The target was a plasmid stabilization protein from Thermodesulfobacteriota, possibly one domain of a longer chain. Its site was a lysine-rich helical surface with exposed hydrophobic side chains, bordered by a strand and loop near the amino terminus. The binder was a 125-residue nanobody, numbered sequentially along the chain rather than by an antibody scheme. All structures and binding effects came from computation, not experiment.

Target sequence: MVFQIIYTERAKKDLDELKADKSKKKILKAIIKSIKFLAQNPKHPSLKTHQYYSIAPVYPGQRVWEAYAQDKTPAAYRVFWCYGPKKNQITIISITPHP

Starting nanobody: EVQLVESGGGLVQPGGSLRLSCAASGFTSRVYIMAWFRQAPGKEREGVSGIIPLIDETYYADSVKGRFTISSDNAKNTVYLQMNSLRPEDTAVYYCARLDNLTLDPLSPENYDYWGKGTLVTVSS

Predicted structure:
Amino acid sequence: MVFQIIYTERAKKDLDELKADKSKKKILKAIIKSIKFLAQNPKHPSLKTHQYYSIAPVYPGQRVWEAYAQDKTPAAYRVFWCYGPKKNQITIISITPHP
Amino acid sequence: EVQLVESGGGLVQPGGSLRLSCAASGFTSRVYIMAWFRQAPGKEREGVSGIIPLIDETYYADSVKGRFTISSDNAKNTVYLQMNSLRPEDTAVYYCARLDNLTLDPLSPENYDYWGKGTLVTVSS
């Protein structure tokens, strides 16, 4: 089963900022690769997925998860996401090096 | 509310060139594939070329590699297909399509959610 990816307005803004910065082209490609893995398998090992407790849930009953677009380092970009709103959907909340 | 509008089709001689355009409107997602498909009379719709405009990643059917070039203009929300060295076998209705799921095969028509109405390309003497 492949998830449909939904983007919040914050996630769209984050992508627009990354697109506008030519120095971030490699990072943007890595982020897109992580989103492809999320759609196919949110538990894919390369994502290094973890629960993230400091961001309030977007939907009732859904936990916020953190996936890494690069190696797990302090400077690595993170993709914050949750399941939903529908069963076959994942929502990208934000994309940032720091929450 | 969402719309894909193709243009640029016409009649051209073998060896000639055409440039197709696909103008998109009403879409809010930043992460998607735009693709060209074609269908000749009596044949199944087949993938021609695709692009992920956000990162400029491109895909081509073997039959068009080296002759066709896909590109995007983000400021105009438009995708182009430059068709060079056209052959009679390229005669078809060409469709623009959009897919928001990057994990699916970009050249398989069954994967696409949104379609234009098509533009006719005829390659004939």

In the starting design, the first lead, the binder's CDR1 loop met the target's Tyr7, Lys12, Asp16 and Ile32. CDR2 lay against the target's Lys19, Leu28, Lys29 and Ile32, and CDR3 reached Lys36 and Gln40. Every replacement below was made in the binder.

The first trial changed isoleucine 55 to threonine in CDR2, which was predicted to hurt binding greatly. The isoleucine had rested on the target's Leu28, Lys29 and Ile32, and the variant could not be placed reliably. This design may have depended on that hydrophobic contact.

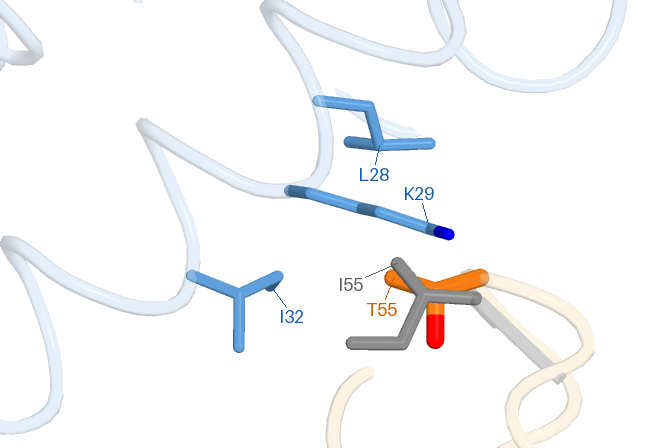
Isoleucine 55 to threonine, with the old side chain gray, the new one orange and the target's Leu28, Lys29 and Ile32 blue. These views use one predicted model apiece and draw its polar contacts as dashes; the text follows the consensus of the predictions, so the two can differ.

With glutamate 57 to tyrosine, also in CDR2, modelled binding was far weaker than in the current lead. The glutamate had only grazed the target's Lys36, and the variant had no dependable pose. Losing a negative charge near this lysine was a plausible cause.

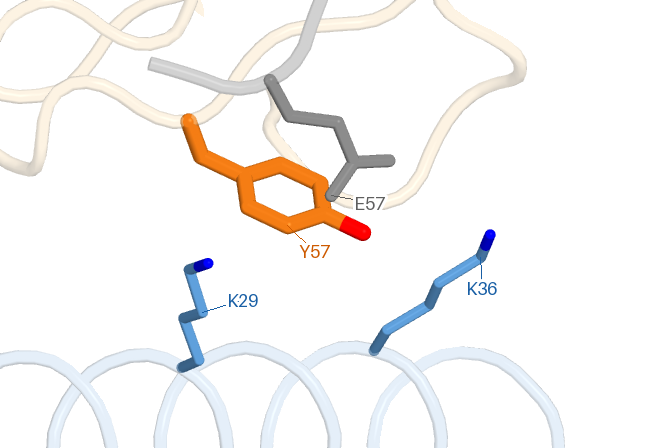
Glutamate 57 to tyrosine, with the target's Lys29 and Lys36.

The third trial combined arginine 30 to threonine, leucine 54 to isoleucine and threonine 103 to glycine. Against the current lead, it was predicted to be stronger. Position 30 gave up packing on the target's Lys12 and a salt bridge to Asp16, while Ile54 kept the leucine's partners. Gly103 traded side-chain packing for a backbone hydrogen bond to the target's Gln40. Elsewhere, binder Tyr59 and Asn101 gained hydrogen bonds to the target's Lys36 and Phe3 backbone, respectively, and binder Leu104 met target Val2. No replacement could be credited alone, and all three were carried forward.

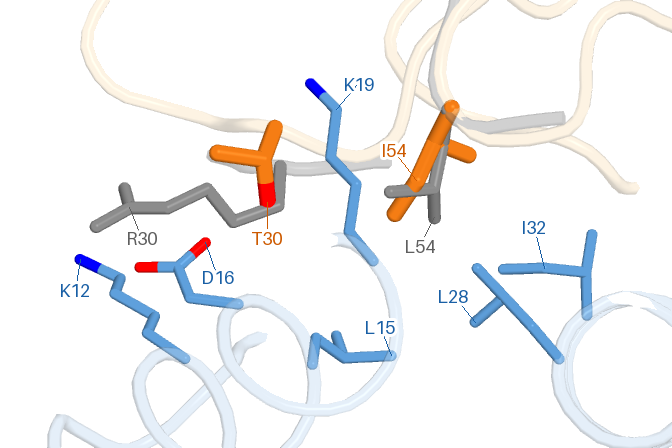
Leucine 54 to isoleucine and arginine 30 to threonine, with the target's Lys12, Asp16, Lys19, Leu28 and Ile32.

Changing valine 31 to proline, isoleucine 55 to aspartate and glycine 103 to methionine seemed, in the prediction, to hurt severely. No reliable complex emerged. Val31 had lain against the target's Tyr7 and Ile32, and proline may have distorted CDR1, but the three effects could not be separated.

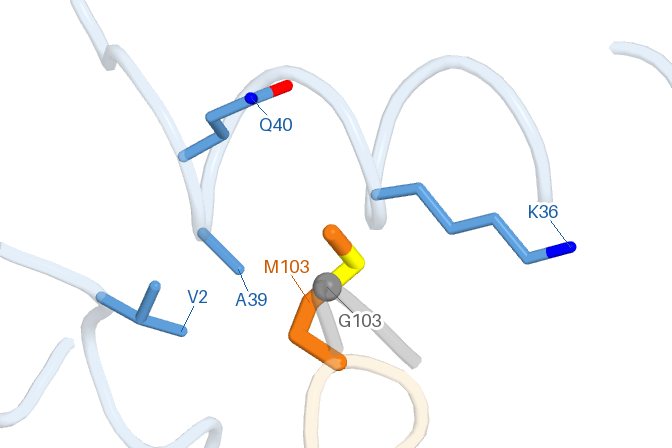
Glycine 103 to methionine, with the target's Val2, Lys36, Ala39 and Gln40.

In the valine 31 to methionine variant, computed binding was weaker than in the current lead. Methionine kept the contacts with the target's Tyr7 and Ile32 and added Leu15. The added contact did not explain the loss, though a compact side chain may have fitted this patch better.

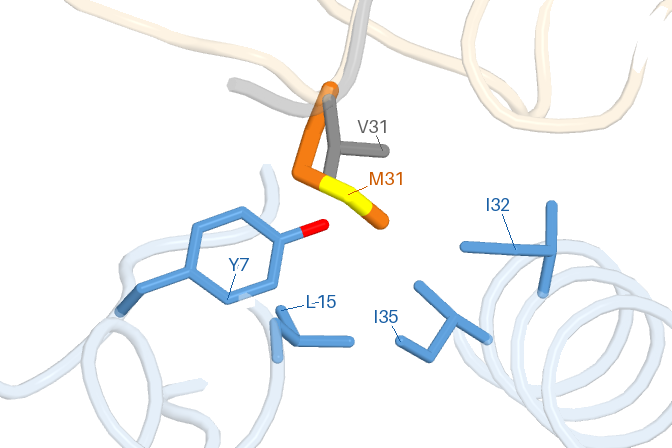
Valine 31 to methionine, with the target's Tyr7, Leu15, Ile32 and Ile35.

The sixth trial joined valine 31 to arginine, isoleucine 55 to methionine and glycine 103 to aspartate. Relative to the current lead, its predicted binding was much weaker, and its placement was uncertain. Arginine would bring a charge to the hydrophobic patch that Val31 had occupied, although either other replacement could have contributed.

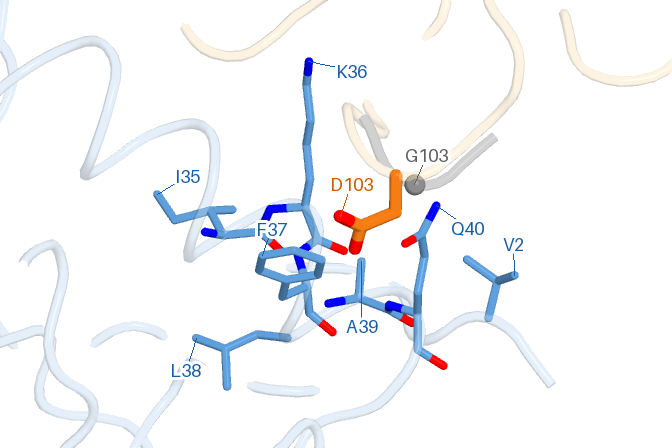
Glycine 103 to aspartate, laid onto the earlier design's pose, with the target's Val2 and Ile35 through Gln40.

Changing isoleucine 54 to tyrosine in CDR2 was predicted to help. The ring kept the target's Lys19 and Leu28 but left Ile32. In CDR1, binder Thr28 and Ser29 now packed on the target's Lys12, and Ser29 hydrogen-bonded to Asp16. The binder lost contacts from Val31 to target Tyr7, Ile55 to target Leu28 and Gly103 to target Gln40. The larger ring apparently reseated the nanobody in CDR1's favor, and this variant became the current lead.

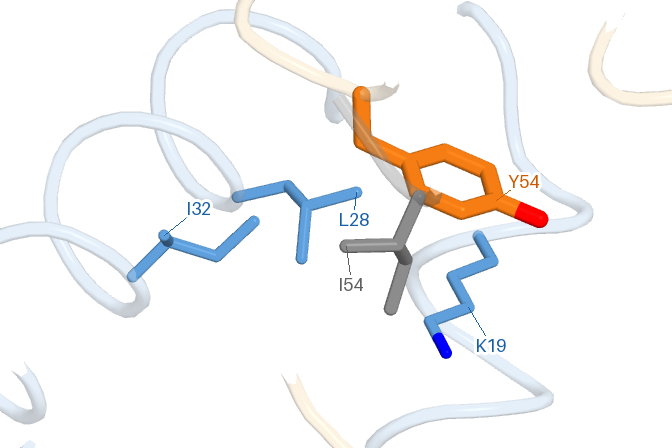
Isoleucine 54 to tyrosine, with the target's Lys19, Leu28 and Ile32.

With threonine 28 to lysine, the modelled association was weaker than the current lead's. Threonine had packed on the target's Lys12, whereas lysine found no lasting partner, perhaps through charge repulsion. Binder Ser29 gained a hydrogen bond to target Lys19, but Ser29, Val31 and Tyr54 each lost some packing.

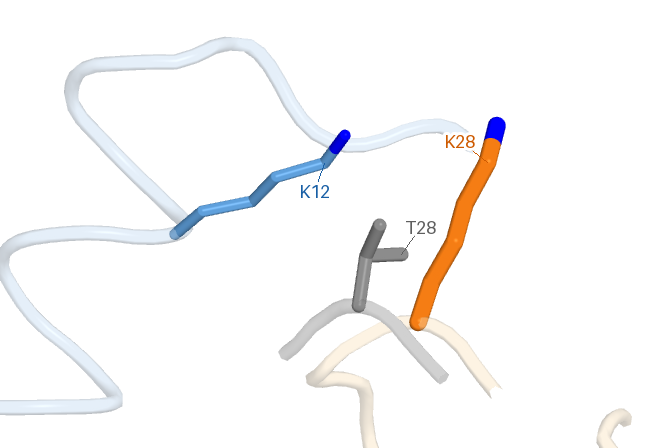
Threonine 28 to lysine, with the target's Lys12.

The ninth trial changed threonine 28 to valine, tyrosine 59 to phenylalanine and asparagine 101 to tryptophan. Against the current lead, it was computed to be far weaker. Val28 lost the target's Lys12, and Phe59 lacked the hydroxyl that had bonded to Lys36. Trp101 retained a hydrogen bond to the target's Phe3 backbone and packed along Val2 to Gln4, while binder Leu104 lost its contact there. The extra packing evidently did not offset the combined losses.

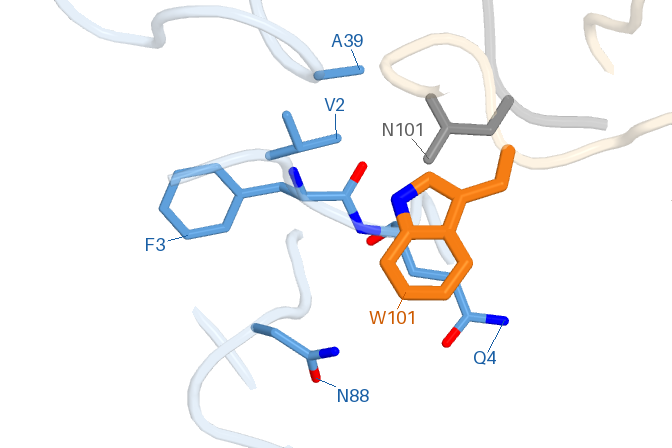
Asparagine 101 to tryptophan, with the target's Val2, Phe3, Gln4, Ala39 and Asn88.

Changing tyrosine 54 to threonine, aspartate 56 to valine and leucine 104 to phenylalanine was predicted to do substantial harm. Thr54 touched the target's Ile32 instead of Lys19 and Leu28. Position 56 made no persistent contact either way, and Phe104 stayed on target Val2. Binder Thr30 and Gly103 gained hydrogen bonds, but the CDR1 contacts that had arrived with Tyr54 disappeared. This suggested, without isolating it, a role for the missing ring.

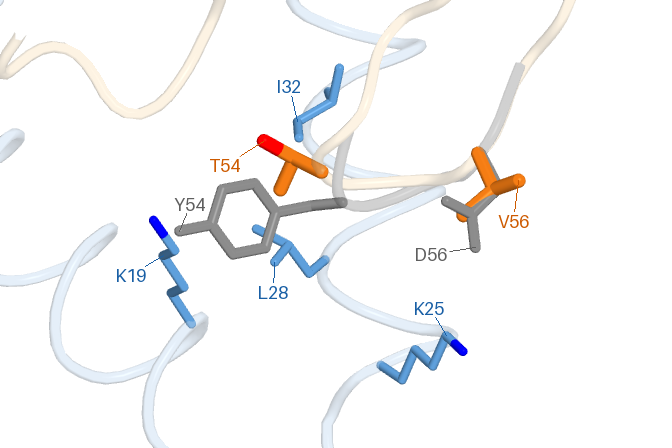
Tyrosine 54 to threonine and aspartate 56 to valine, with the target's Lys19, Lys25, Leu28 and Ile32.

In the variant combining threonine 30 to methionine, tyrosine 54 to aspartate and leucine 102 to glutamate, expected binding was weaker than in the current lead. Met30 extended its packing from the target's Tyr7 to Lys12 and Leu15, and Glu102 stayed against Lys36. Asp54 formed a salt bridge with the target's Lys19 but left Leu28. Binder Thr28 and Ser29 again lost target Lys12, which may have outweighed the gains.

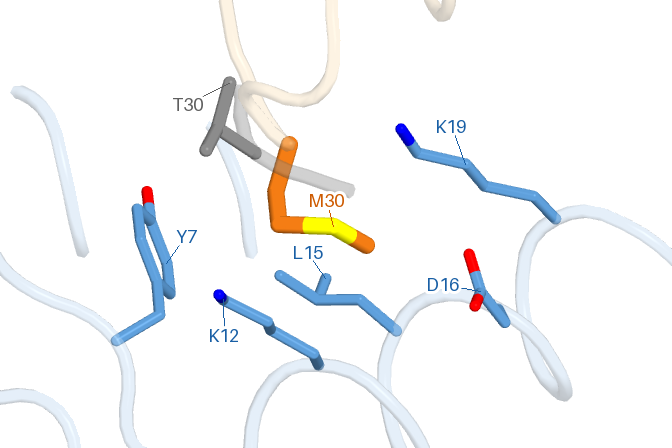
Threonine 30 to methionine, with the target's Tyr7, Lys12, Leu15, Asp16 and Lys19.

Tyrosine 54 to leucine, compared with the current lead, was predicted to be weaker. Leucine touched the target's Lys19, Leu28 and Ile32, and the contacts lost in the seventh trial returned. However, binder Thr28 and Ser29 released the target's Lys12, and Ser29 released Asp16. This single replacement supported the inference that tyrosine helped by positioning CDR1.

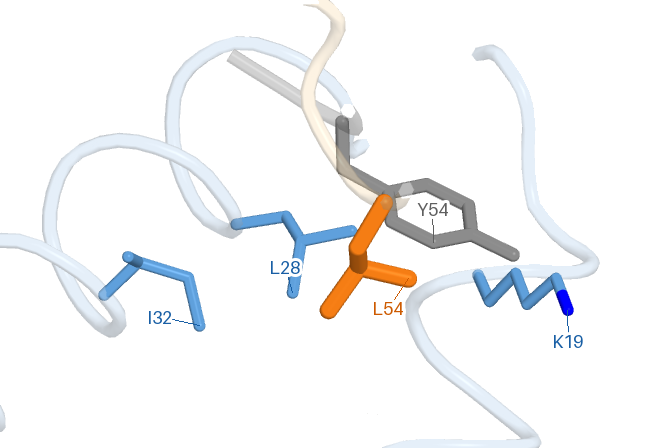
Tyrosine 54 to leucine, with the target's Lys19, Leu28 and Ile32.

The glutamate 57 to glutamine change appeared highly damaging in the model. In the current lead, glutamate formed a salt bridge with the target's Lys36. Glutamine, similar in size but neutral, held no contact, and binder Ser29 also slipped off target Lys12. Together with the earlier tyrosine variant, this pointed to the charge as essential.

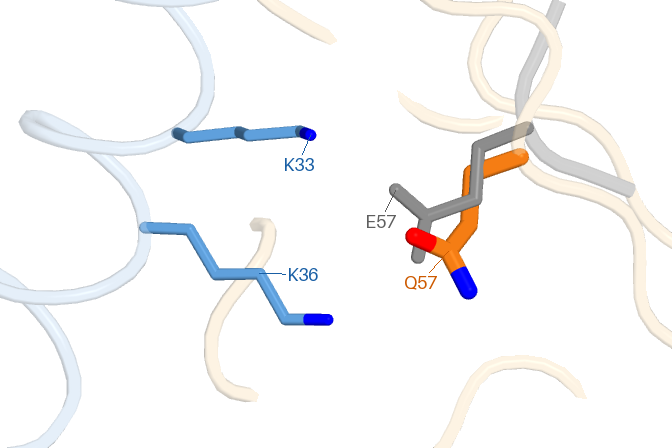
Glutamate 57 to glutamine, with the target's Lys33 and Lys36.

The fourteenth trial repeated isoleucine 55 to threonine, and predicted binding was stronger than in the current lead. Threonine kept the target's Lys29 and Ile32 and dropped Lys33, while binder Ser29 gained a hydrogen bond to target Lys19. Unlike in the first trial, the isoleucine had already left the target's Leu28, so a smaller polar residue may have become affordable. The replacement was carried forward.

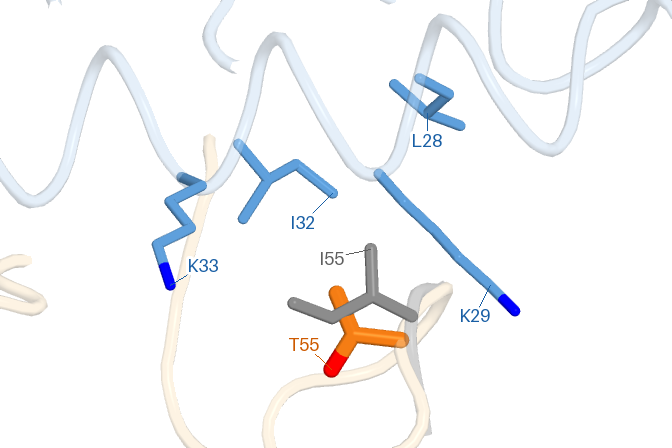
Isoleucine 55 to threonine, with the target's Leu28, Lys29, Ile32 and Lys33.

Threonine 30 to aspartate, set against the current lead, was modelled as weaker. Threonine had packed on the target's Tyr7 and bonded through its backbone to Lys19. Aspartate formed a salt bridge with that lysine but sat close to the target's Asp16. Repulsion there probably explained why binder Thr28 and Ser29 lost their hold around target Lys12 and Asp16.

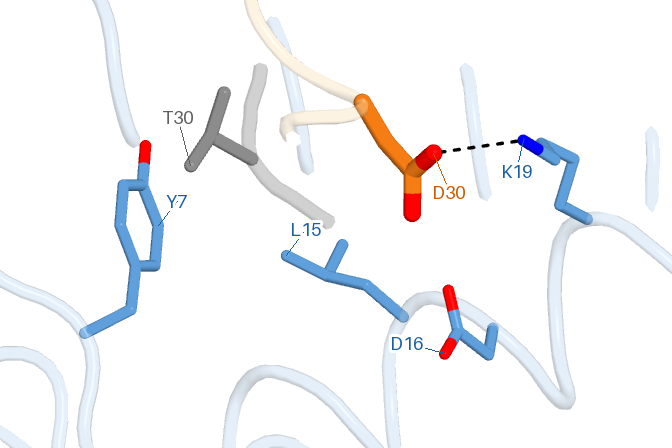
Threonine 30 to aspartate, with the target's Tyr7, Leu15, Asp16 and Lys19.

Changing glycine 103 to alanine in CDR3 seemed to do little to predicted binding. The methyl group packed on the target's Val2, Ala39 and Gln40, which glycine had only brushed, while binder Ser29 lost its bond to target Lys19. These effects may have cancelled, and glycine was retained.

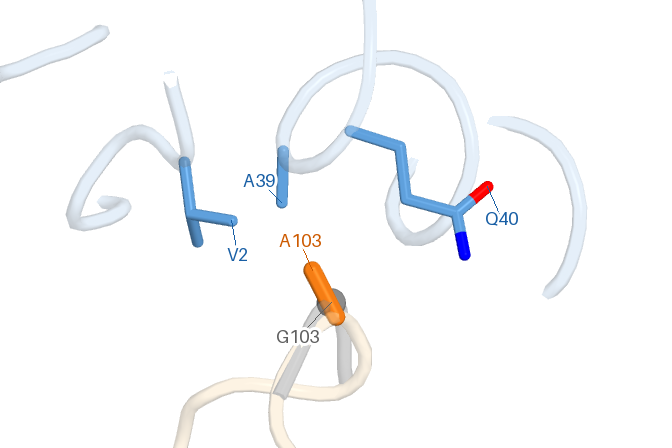
Glycine 103 to alanine, with the target's Val2, Ala39 and Gln40.

In the threonine 55 to glutamate variant, computed binding was about as strong as in the current lead. Glutamate likewise packed on the target's Lys29 and Ile32, but binder Asp56 lost its salt bridge to that lysine. The added charge brought no apparent benefit, and threonine stayed.

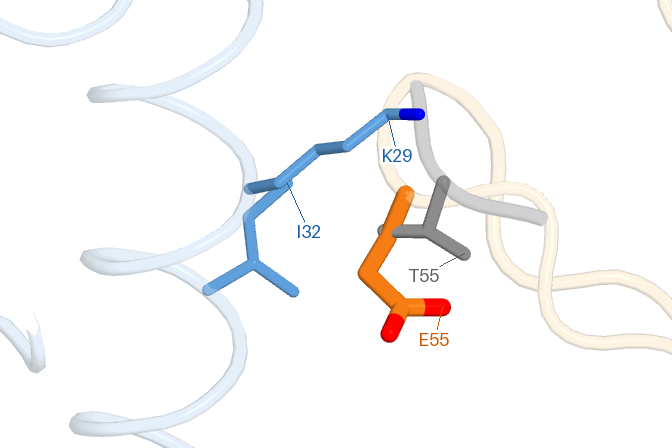
Threonine 55 to glutamate, with the target's Lys29 and Ile32.

Asparagine 101 to tyrosine, against the current lead, was predicted to be far weaker. Asparagine had hydrogen-bonded to the target's Phe3 backbone, and the variant yielded no trustworthy pose. Bulk alone was an incomplete explanation, since tryptophan had kept that bond, albeit in a variant that also fared poorly.

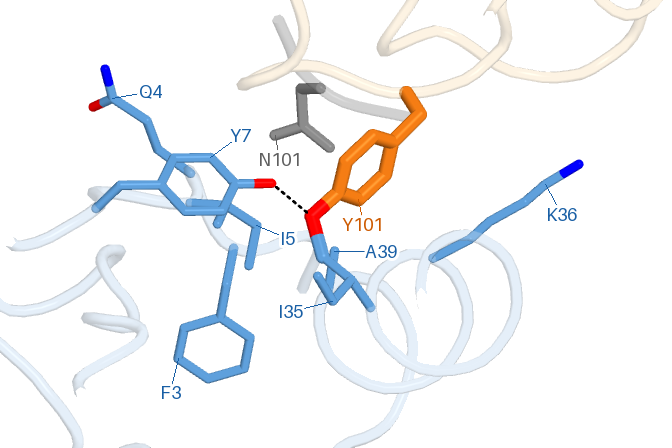
Asparagine 101 to tyrosine, with the target's Phe3, Gln4, Ile5, Tyr7, Ile35, Lys36 and Ala39.

The best design was that of the fourteenth trial, carrying arginine 30 to threonine, leucine 54 to tyrosine, isoleucine 55 to threonine and threonine 103 to glycine. It was predicted to bind far better than the start, with a confidently modelled interface.

Final sequence: EVQLVESGGGLVQPGGSLRLSCAASGFTSTVYIMAWFRQAPGKEREGVSGIIPYTDETYYADSVKGRFTISSDNAKNTVYLQMNSLRPEDTAVYYCARLDNLGLDPLSPENYDYWGKGTLVTVSS

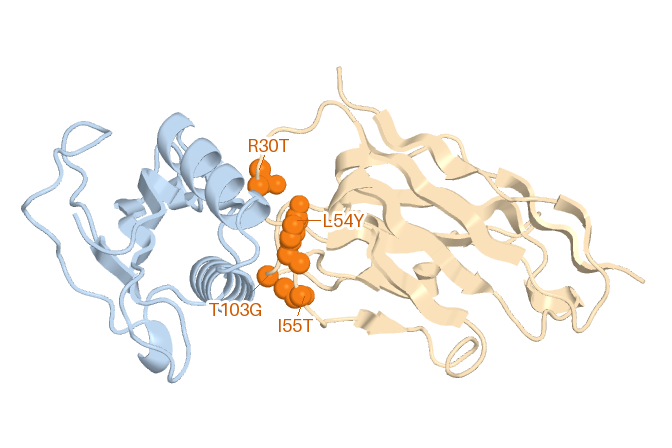
The final complex, with the target pale blue, the binder pale orange and side chains that differ from the start as orange spheres.

Overall, the predictions favored small, neutral CDR1 residues: Thr28, Ser29 and Thr30 along the target's Tyr7, Lys12, Asp16 and Lys19, and compact Val31 on its Leu15, Ile32 and Ile35. In CDR2, they favored tyrosine at 54 across the target's Lys19 and Leu28, and a negative charge at 57 facing Lys36. Binder position 55 suited threonine or glutamate, but only in the later background containing Tyr54. In CDR3, they favored Asn101 against the target's Phe3 backbone and glycine or alanine at 103, with Leu102 and Leu104 supplying packing. They disfavored lysine at binder position 28, aspartate at 30, methionine at 31, a neutral residue at 57 and tyrosine at 101. New contacts generally failed to improve predicted binding when CDR1 lost its hold on the target's Lys12.